The target is an HTH cro/C1-type domain-containing protein.

Target sequence: MSNNISKSNIAKNMKKLRQEKGISQDRLSKLADLSLNTVVNIETGNNPNPTIETLEKITKALEVSIDELLTLKNK

Starting minibinder sequence: SSNLSKAEKEEIRESIDYGMDDLMTETVEKVQEIIQKQKEAVEAAGGEDEEEQLKRLDQGLDSLIDIIVGAFKAIRDAIFDQVVAFLSQ

Modelled complex:
Amino acid sequence: MSNNISKSNIAKNMKKLRQEKGISQDRLSKLADLSLNTVVNIETGNNPNPTIETLEKITKALEVSIDELLTLKNK
Amino acid sequence: SSNLSKAEKEEIRESIDYGMDDLMTETVEKVQEIIQKQKEAVEAAGGEDEEEQLKRLDQGLDSLIDIIVGAFKAIRDAIFDQVVAFLSQ
């Protein structure tokens, strides 16, 4: 049942953090060395469980911790 | 002749890309909703080929997302080219 609610919110957190930096999905994909499709698949929930390597690339590009990406926040 | 620097062109491209992200994501999400409703109908029907039908729907969604992303990239590139051409007159 409780499968880690923060994983179900990776898409929302990633979008929020990216938009706070004011960058496009394409810019994020280039900064993180990922394809645009990968970024879109994560932000739409089509890939709800990205690999740890992918999450590390995203967090480095966004300059946030992996906890910030995984943790549900009221914003 | 062109007045736009490489940095100015990149800023134009980023602005267009950023402006279109939500529409692309919302389009993908709407298609996801359509596919999800079809998956629910397949599950409710409970036919002998349920597992294969669900697998085909998932594969179709992946293909549809690729098509949508590609179409938006083409639109963004076309808009970018026209904006740059206009500003470079």

All structures and changes in binding reported here are computed predictions, not measurements.

## Design 1

E14K reverses the charge of binder Glu14, a helix 1 residue that hydrogen-bonds to the side chain and backbone of target Ser24 and rests against Arg27. With E14K in place, predicted engagement is worse than for the starting sequence, which remains the baseline. Lys14 makes no lasting contact, and binder Tyr18 and Asp22 lose contact with target Ser24 and Gln19, respectively. Lysine probably cannot replace glutamate as a hydrogen-bond acceptor.

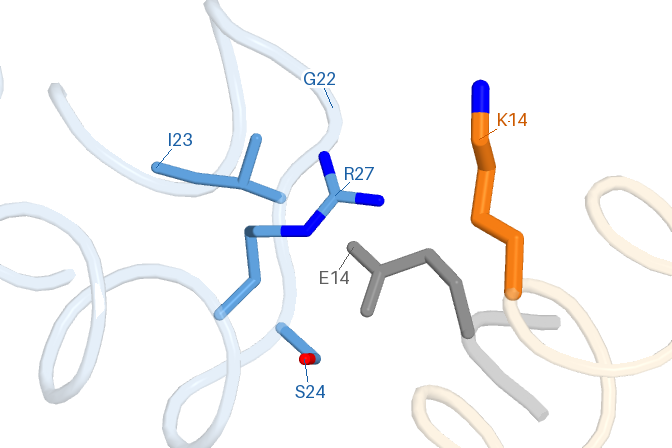
E14K, with the old side chain in gray, the new one in orange, and target residues, including Ser24 and Arg27, in blue. In every panel, a dashed line is a polar contact in that particular model; only those that persist from model to model count as bonds in the text.

## Design 2

T25N replaces a helix 1 threonine that hydrogen-bonds to target Gln25. This design is predicted to bind more strongly and becomes the baseline. Asn25 keeps that bond, adds one to target Glu43 and lies against Thr44, while binder Met24 gains contact with target Val40. The longer amide side chain appears to bridge polar groups that threonine cannot span.

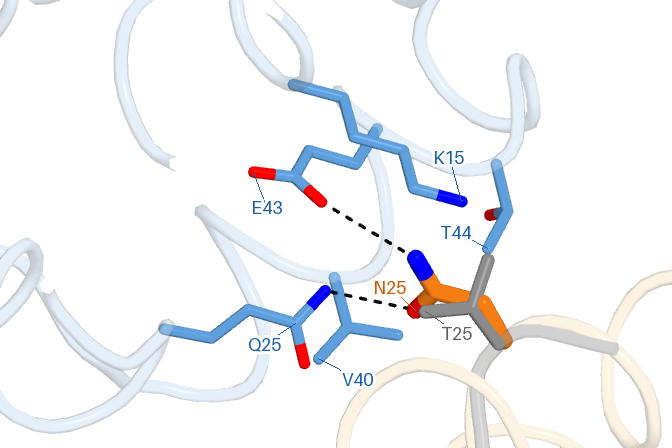
T25N beside target Gln25, Glu43 and Thr44.

## Design 3

D58Q alters a helix 2 aspartate that has no persistent target contact. Predicted affinity roughly holds, and the substitution is not retained. Gln58 hydrogen-bonds to target Asn46, but this loop contact may do little more than replace bonds to water.

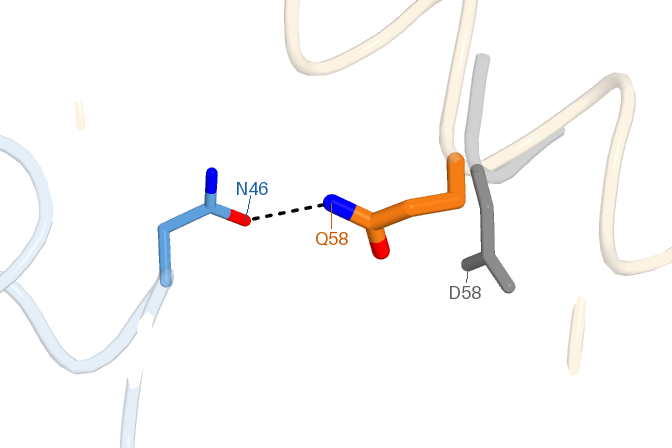
D58Q beside target Asn46.

## Design 4

E14S shortens the side chain that meets target Ser24 and Arg27. Much worse binding is expected, and the baseline stands. Ser14 only grazes Ser24, suggesting that a small hydroxyl side chain lacks the reach to reproduce glutamate's hydrogen bonds.

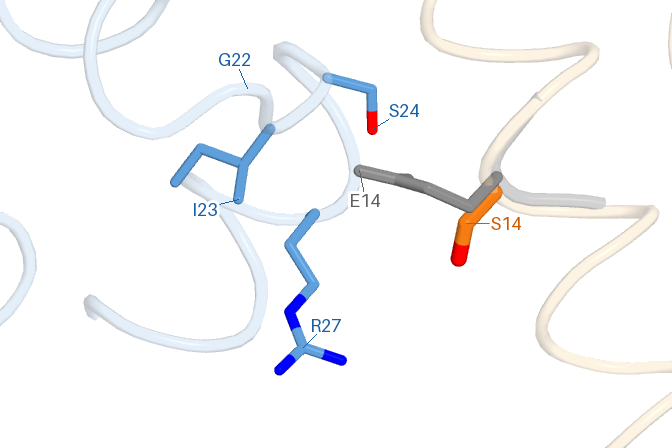
E14S near target Ser24 and Arg27.

## Design 5

D17N+D66S+R76K spans both binding helices. In helix 1, Asp17 sits near the like-charged target Asp26. In helix 2, Asp66 hydrogen-bonds to target Asn37, and Arg76 brushes target Asp26 and Leu36. The combination helps predicted binding and joins T25N in the baseline.

Asn17 now rests against target Asp26, Lys76 forms a salt bridge with it, and Ser66 preserves the bond to Asn37. Binder Asp21 comes near Asp26 as well. Binder Glu29 and Lys73 cease packing against target Thr44 and Leu36, respectively, and binder Gln32 loses its bond to the Thr44 side chain. Better charge matching around Asp26 plausibly outweighs these losses, although the substitutions are not separated here.

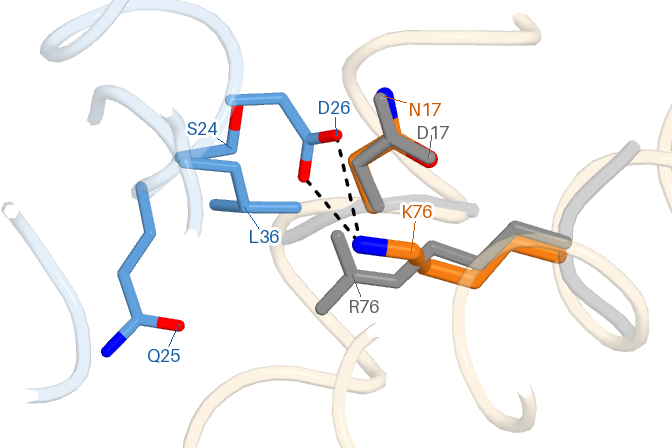
D17N+R76K around target Asp26 and Leu36.

## Design 6

D58Q is applied to the new baseline, where binder Asp58 still lacks a stable partner. In the model, the target is engaged about as well as before, and Asp58 is kept. Gln58 again hydrogen-bonds to target Asn46, so an added bond need not bring a predicted gain.

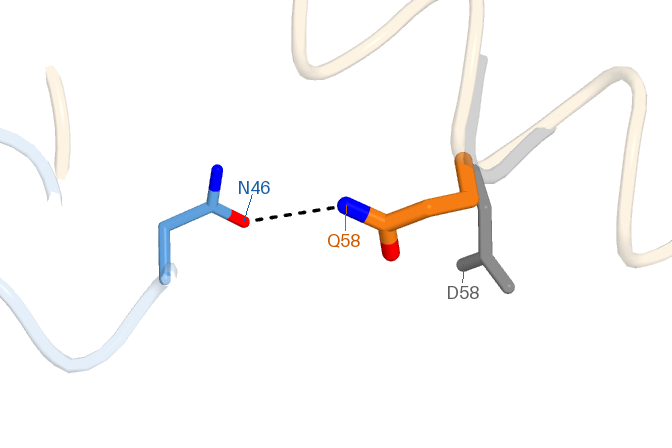
D58Q with target Asn46.

## Design 7

Y18W+D21A+D22L alters a cluster on helix 1. Tyr18 lies along target Gly22, Ile23 and Ser24. Binder Asp21 pairs with target Arg18 and the Gln25 backbone, and binder Asp22 with target Lys15 and Gln19. This design is predicted to bind far more weakly than the baseline and is set aside. No reliable binding geometry emerges. Removing the salt-bridging carboxylates is a likely cause, although the bulkier tryptophan may contribute.

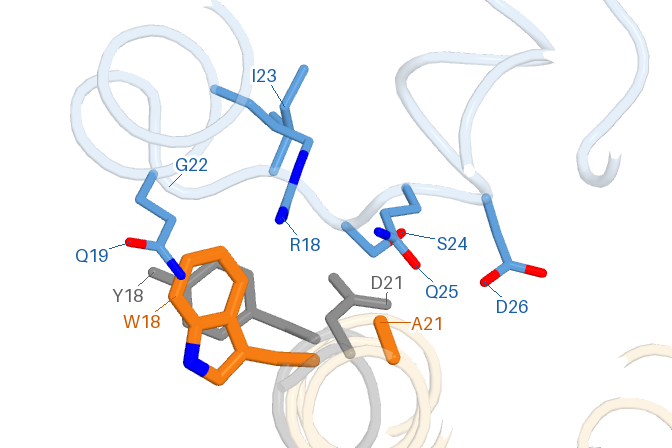
Y18W+D21A superimposed on the earlier design's pose, near target Arg18, Ser24 and Gln25.

## Design 8

I65H replaces a helix 2 isoleucine that leans on target Asn46. Computed affinity decreases, so Ile65 stays. His65 instead hydrogen-bonds to target Asn37 and Asn41 and touches Val40. Binder Glu11 gains a salt bridge to target Arg27, and binder Gln32 regains its bond to the target Thr44 side chain. These added contacts do not explain the decline.

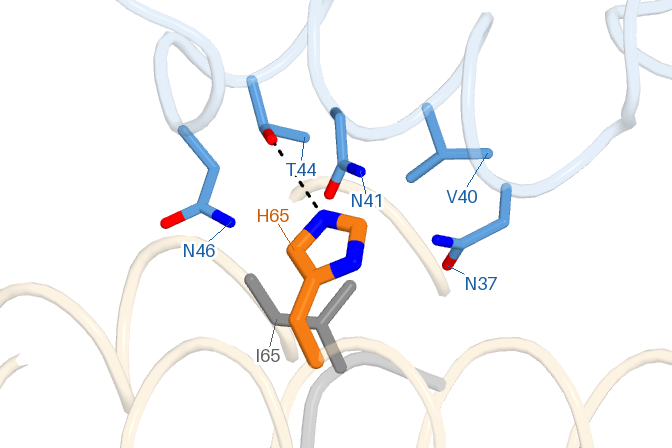
I65H among target Asn37, Val40, Asn41 and Asn46.

## Design 9

N17S+N25E+E29Q changes helix 1, where Asn17 contacts target Asp26, Asn25 bonds to target Gln25 and Glu43, and Glu29 skims target Thr44. The prediction is worse binding, and the baseline is unchanged. Ser17 makes only marginal contact and Gln29 none that persists. Glu25 trades the asparagine's hydrogen bonds for a salt bridge with target Lys15 and lies close to Glu43. Lost bonds and repulsion may outweigh both that bridge and new ones from binder Glu11 and Glu14 to target Arg27.

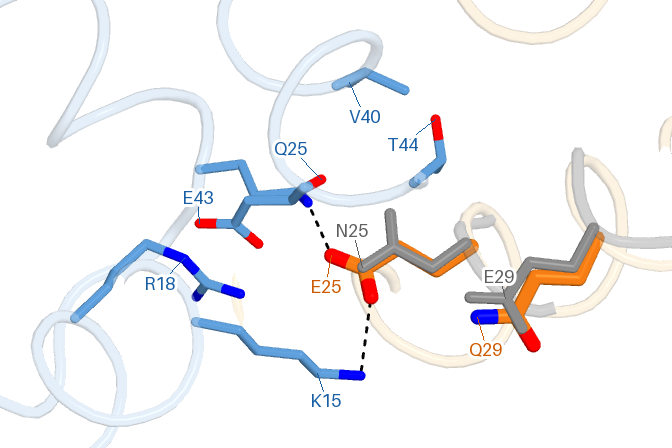
N25E+E29Q near target Lys15, Gln25, Glu43 and Thr44.

## Design 10

N17R puts a positive charge at the binder position resting against target Asp26. The change is roughly neutral for predicted binding and is not carried forward. Arg17 forms a salt bridge with Asp26, perhaps adding little because binder Lys76 already pairs with that carboxylate.

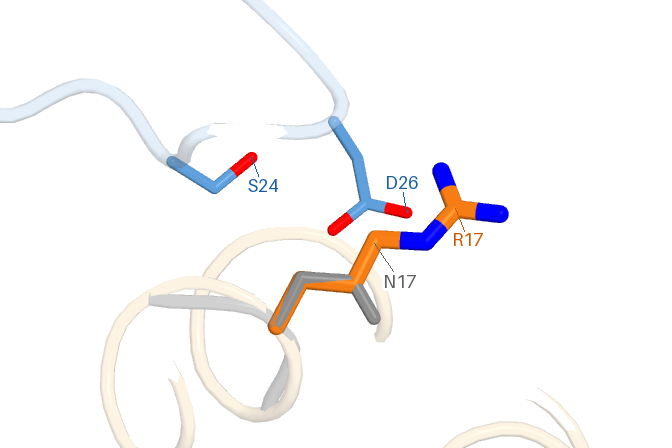
N17R beside target Ser24 and Asp26.

## Design 11

E14Y+Y18H+K76M replaces the glutamate bonded to target Ser24, the tyrosine along the same loop and the lysine paired with target Asp26. With these in place, modelled engagement is far worse than for the baseline, and none is kept. Tyr14 shifts to target Gly22 and Ile23, bonding to the Gly22 backbone, while His18 and Met76 scarcely reach the target. Binder Arg13 also approaches the like-charged target Lys30. Losing the Ser24 bonds and the Asp26 salt bridge together probably contributes.

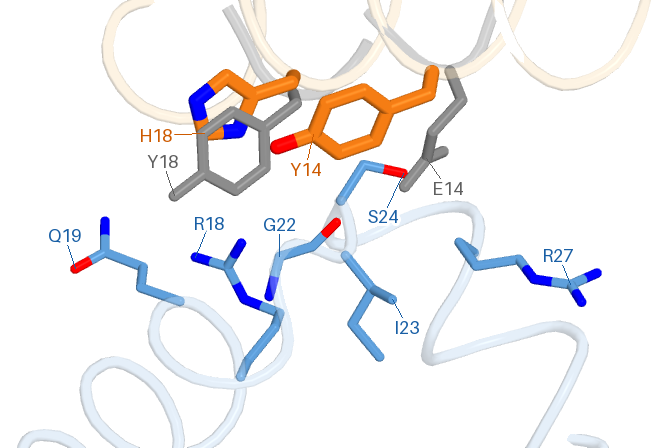
E14Y+Y18H near target Gly22, Ile23, Ser24 and Arg27.

## Design 12

E14D+V28G+D62V alters binder residues that contact target Ser24, Thr44 and Asn46, respectively. This design is computed to bind far more weakly than the baseline and is dropped. Its placement on the target is too uncertain to assign contacts. Aspartate's shorter reach, glycine's tendency to loosen helices and valine's lack of a hydrogen-bonding side chain could each play a part.

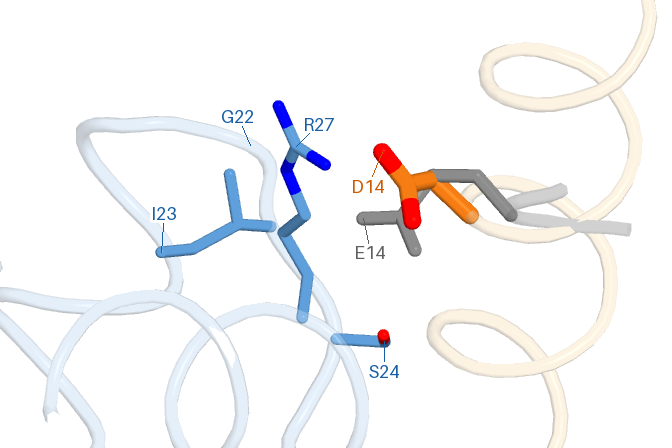
E14D near target Ser24 and Arg27.

## Design 13

Y18M+D62N+V69I changes the tyrosine along the target Gly22–Ser24 loop and, in helix 2, the aspartate bonded to target Asn46 and the valine against target Leu36 and Val40. Predicted affinity stays about level, and the baseline is retained. Met18 covers the same loop, Asn62 keeps the hydrogen bond, and Ile69 extends the valine's contacts to target Asn37. These positions seem to tolerate substitutions that preserve their interactions.

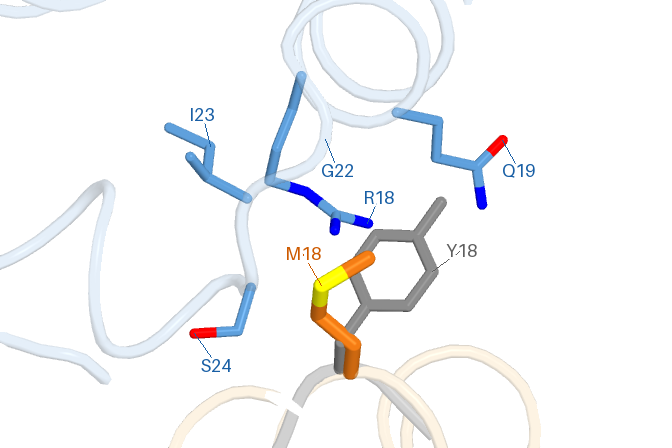
Y18M beside target Gly22, Ile23 and Ser24.

## Design 14

D21P+D62K+V69M replaces the aspartate paired with target Arg18, the aspartate bonded to target Asn46 and the valine against target Leu36 and Val40. Far worse binding is expected, and the set is discarded. The complex cannot be modelled with confidence. Proline removes a carboxylate and may distort helix 1, but its effect cannot be separated from the others.

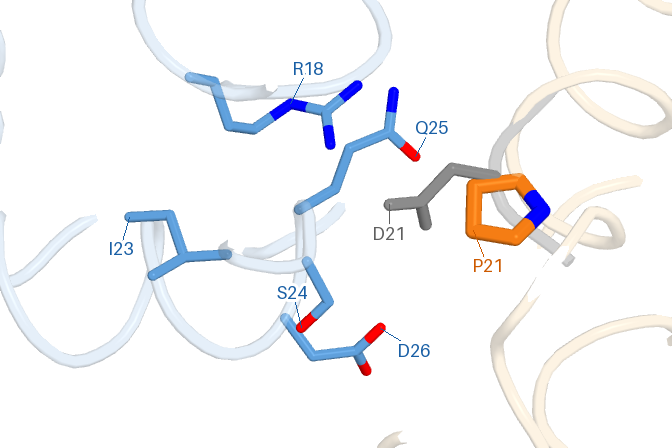
D21P overlaid on the earlier design's pose, near target Arg18 and Gln25.

## Design 15

K76H replaces the binder lysine that forms a salt bridge with target Asp26. The change hurts predicted binding, so Lys76 remains. His76 has no sustained target contact, probably because it is shorter and mostly uncharged. This supports a contribution from the salt bridge.

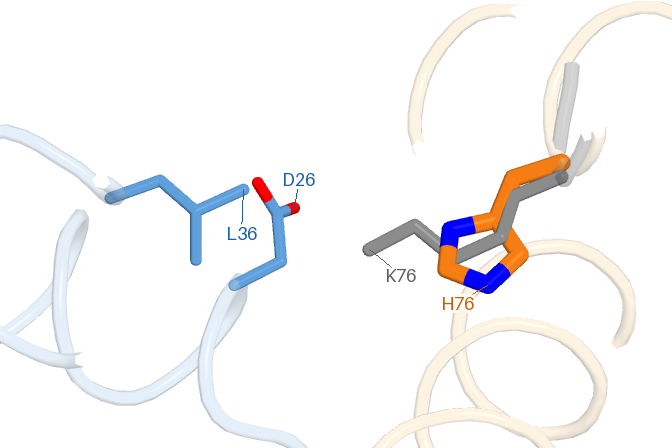
K76H near target Asp26 and Leu36.

## Design 16

E10M+I65F+V69D alters a helix 1 glutamate that grazes target Arg27, the isoleucine on target Asn46 and the valine on target Leu36 and Val40. Predicted engagement is much poorer than for the baseline, which stands. Met10 finds no stable partner, Phe65 moves to target Asn37 and Val40, and Asp69 hardly meets target Leu36. Binder Gln32 and Asp62 also lose their hydrogen bonds to the target. A charge facing a hydrophobic patch is a plausible cause, though it is not tested alone.

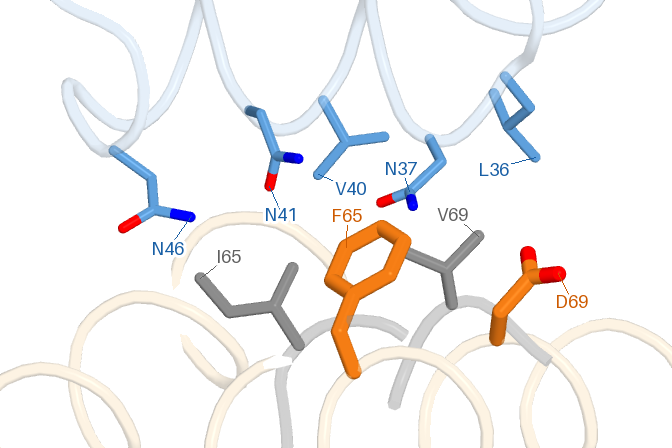
I65F+V69D near target Leu36, Asn37, Val40 and Asn46.

## Design 17

D21S removes the binder carboxylate that forms a salt bridge with target Arg18 and hydrogen-bonds to the Gln25 backbone. This design is predicted to bind far more weakly than the baseline and is not kept. Ser21 merely rests against Gln25. The lost polar interactions therefore appear central, and their absence may also help explain designs 7 and 14.

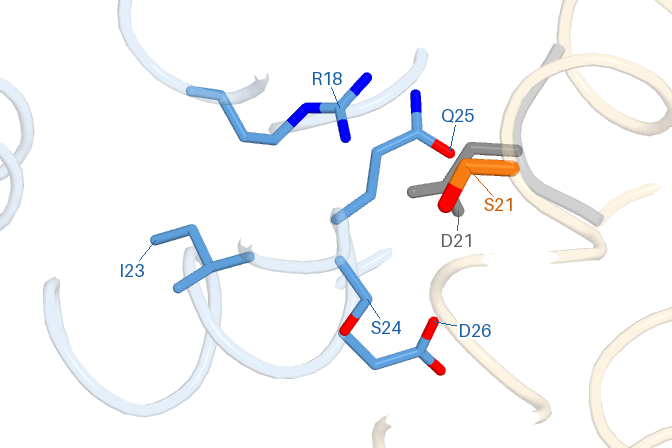
D21S beside target Arg18, Ser24 and Gln25.

## Design 18

Y18E replaces the binder ring lying along target Gly22, Ile23 and Ser24. Computed affinity falls, and Tyr18 is kept. Glu18 contacts only Ser24, suggesting that a charged side chain covers this loop less well than tyrosine or methionine.

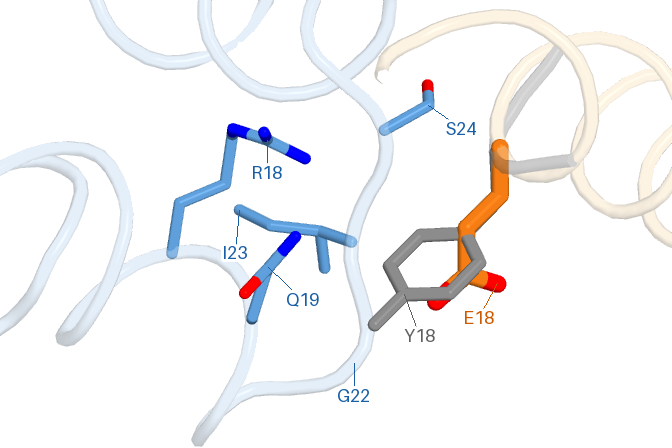
Y18E beside target Gly22, Ile23 and Ser24.

## What the predictions favor

The best overall is design 5, which carries D17N+T25N+D66S+R76K relative to the start. It is predicted to bind far better than the starting minibinder, with a confidently modelled interface.

Final sequence: SSNLSKAEKEEIRESINYGMDDLMNETVEKVQEIIQKQKEAVEAAGGEDEEEQLKRLDQGLDSLISIIVGAFKAIKDAIFDQVVAFLSQ

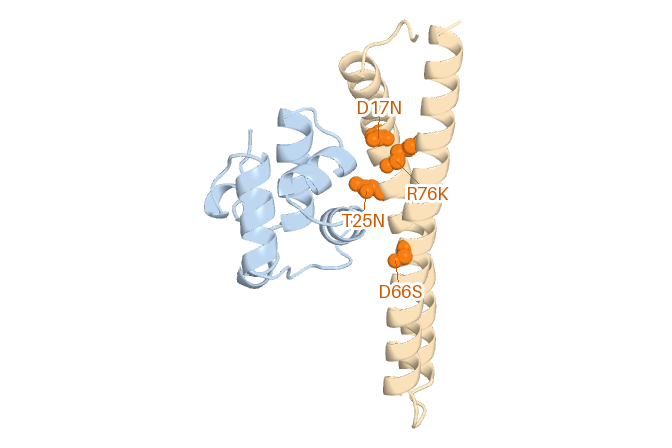
The final complex, with the target in pale blue, the binder in pale orange and the side chains that differ from the start as orange spheres.

On binder helix 1, the predictions favor Glu14 for hydrogen bonds to target Ser24, and Asp21 for target Arg18 and the Gln25 backbone. Serine at either position is very costly. Position 18 suits a side chain with a broad nonpolar surface, tyrosine or apparently methionine. Position 25 favors asparagine, which links target Gln25 and Glu43. Binder Asp22 pairs with target Lys15, although it is never varied alone.

Around target Asp26, the favored arrangement is binder Lys76 with a neutral asparagine or a positive arginine at position 17. Elsewhere on helix 2, the models support isoleucine at 65, valine or isoleucine at 69 against target Leu36 and Val40, and small hydrogen-bonding residues at 62 and 66.

The predictions argue against shortening or reversing the key carboxylates, against glutamate at 18 and against histidine at 65 or 76. Combined substitutions also suggest avoiding added negative charge beside target Asp26, Glu43 or the Leu36 and Val40 patch. An extra polar contact, as from Gln58 or Arg17, brings no clear predicted benefit.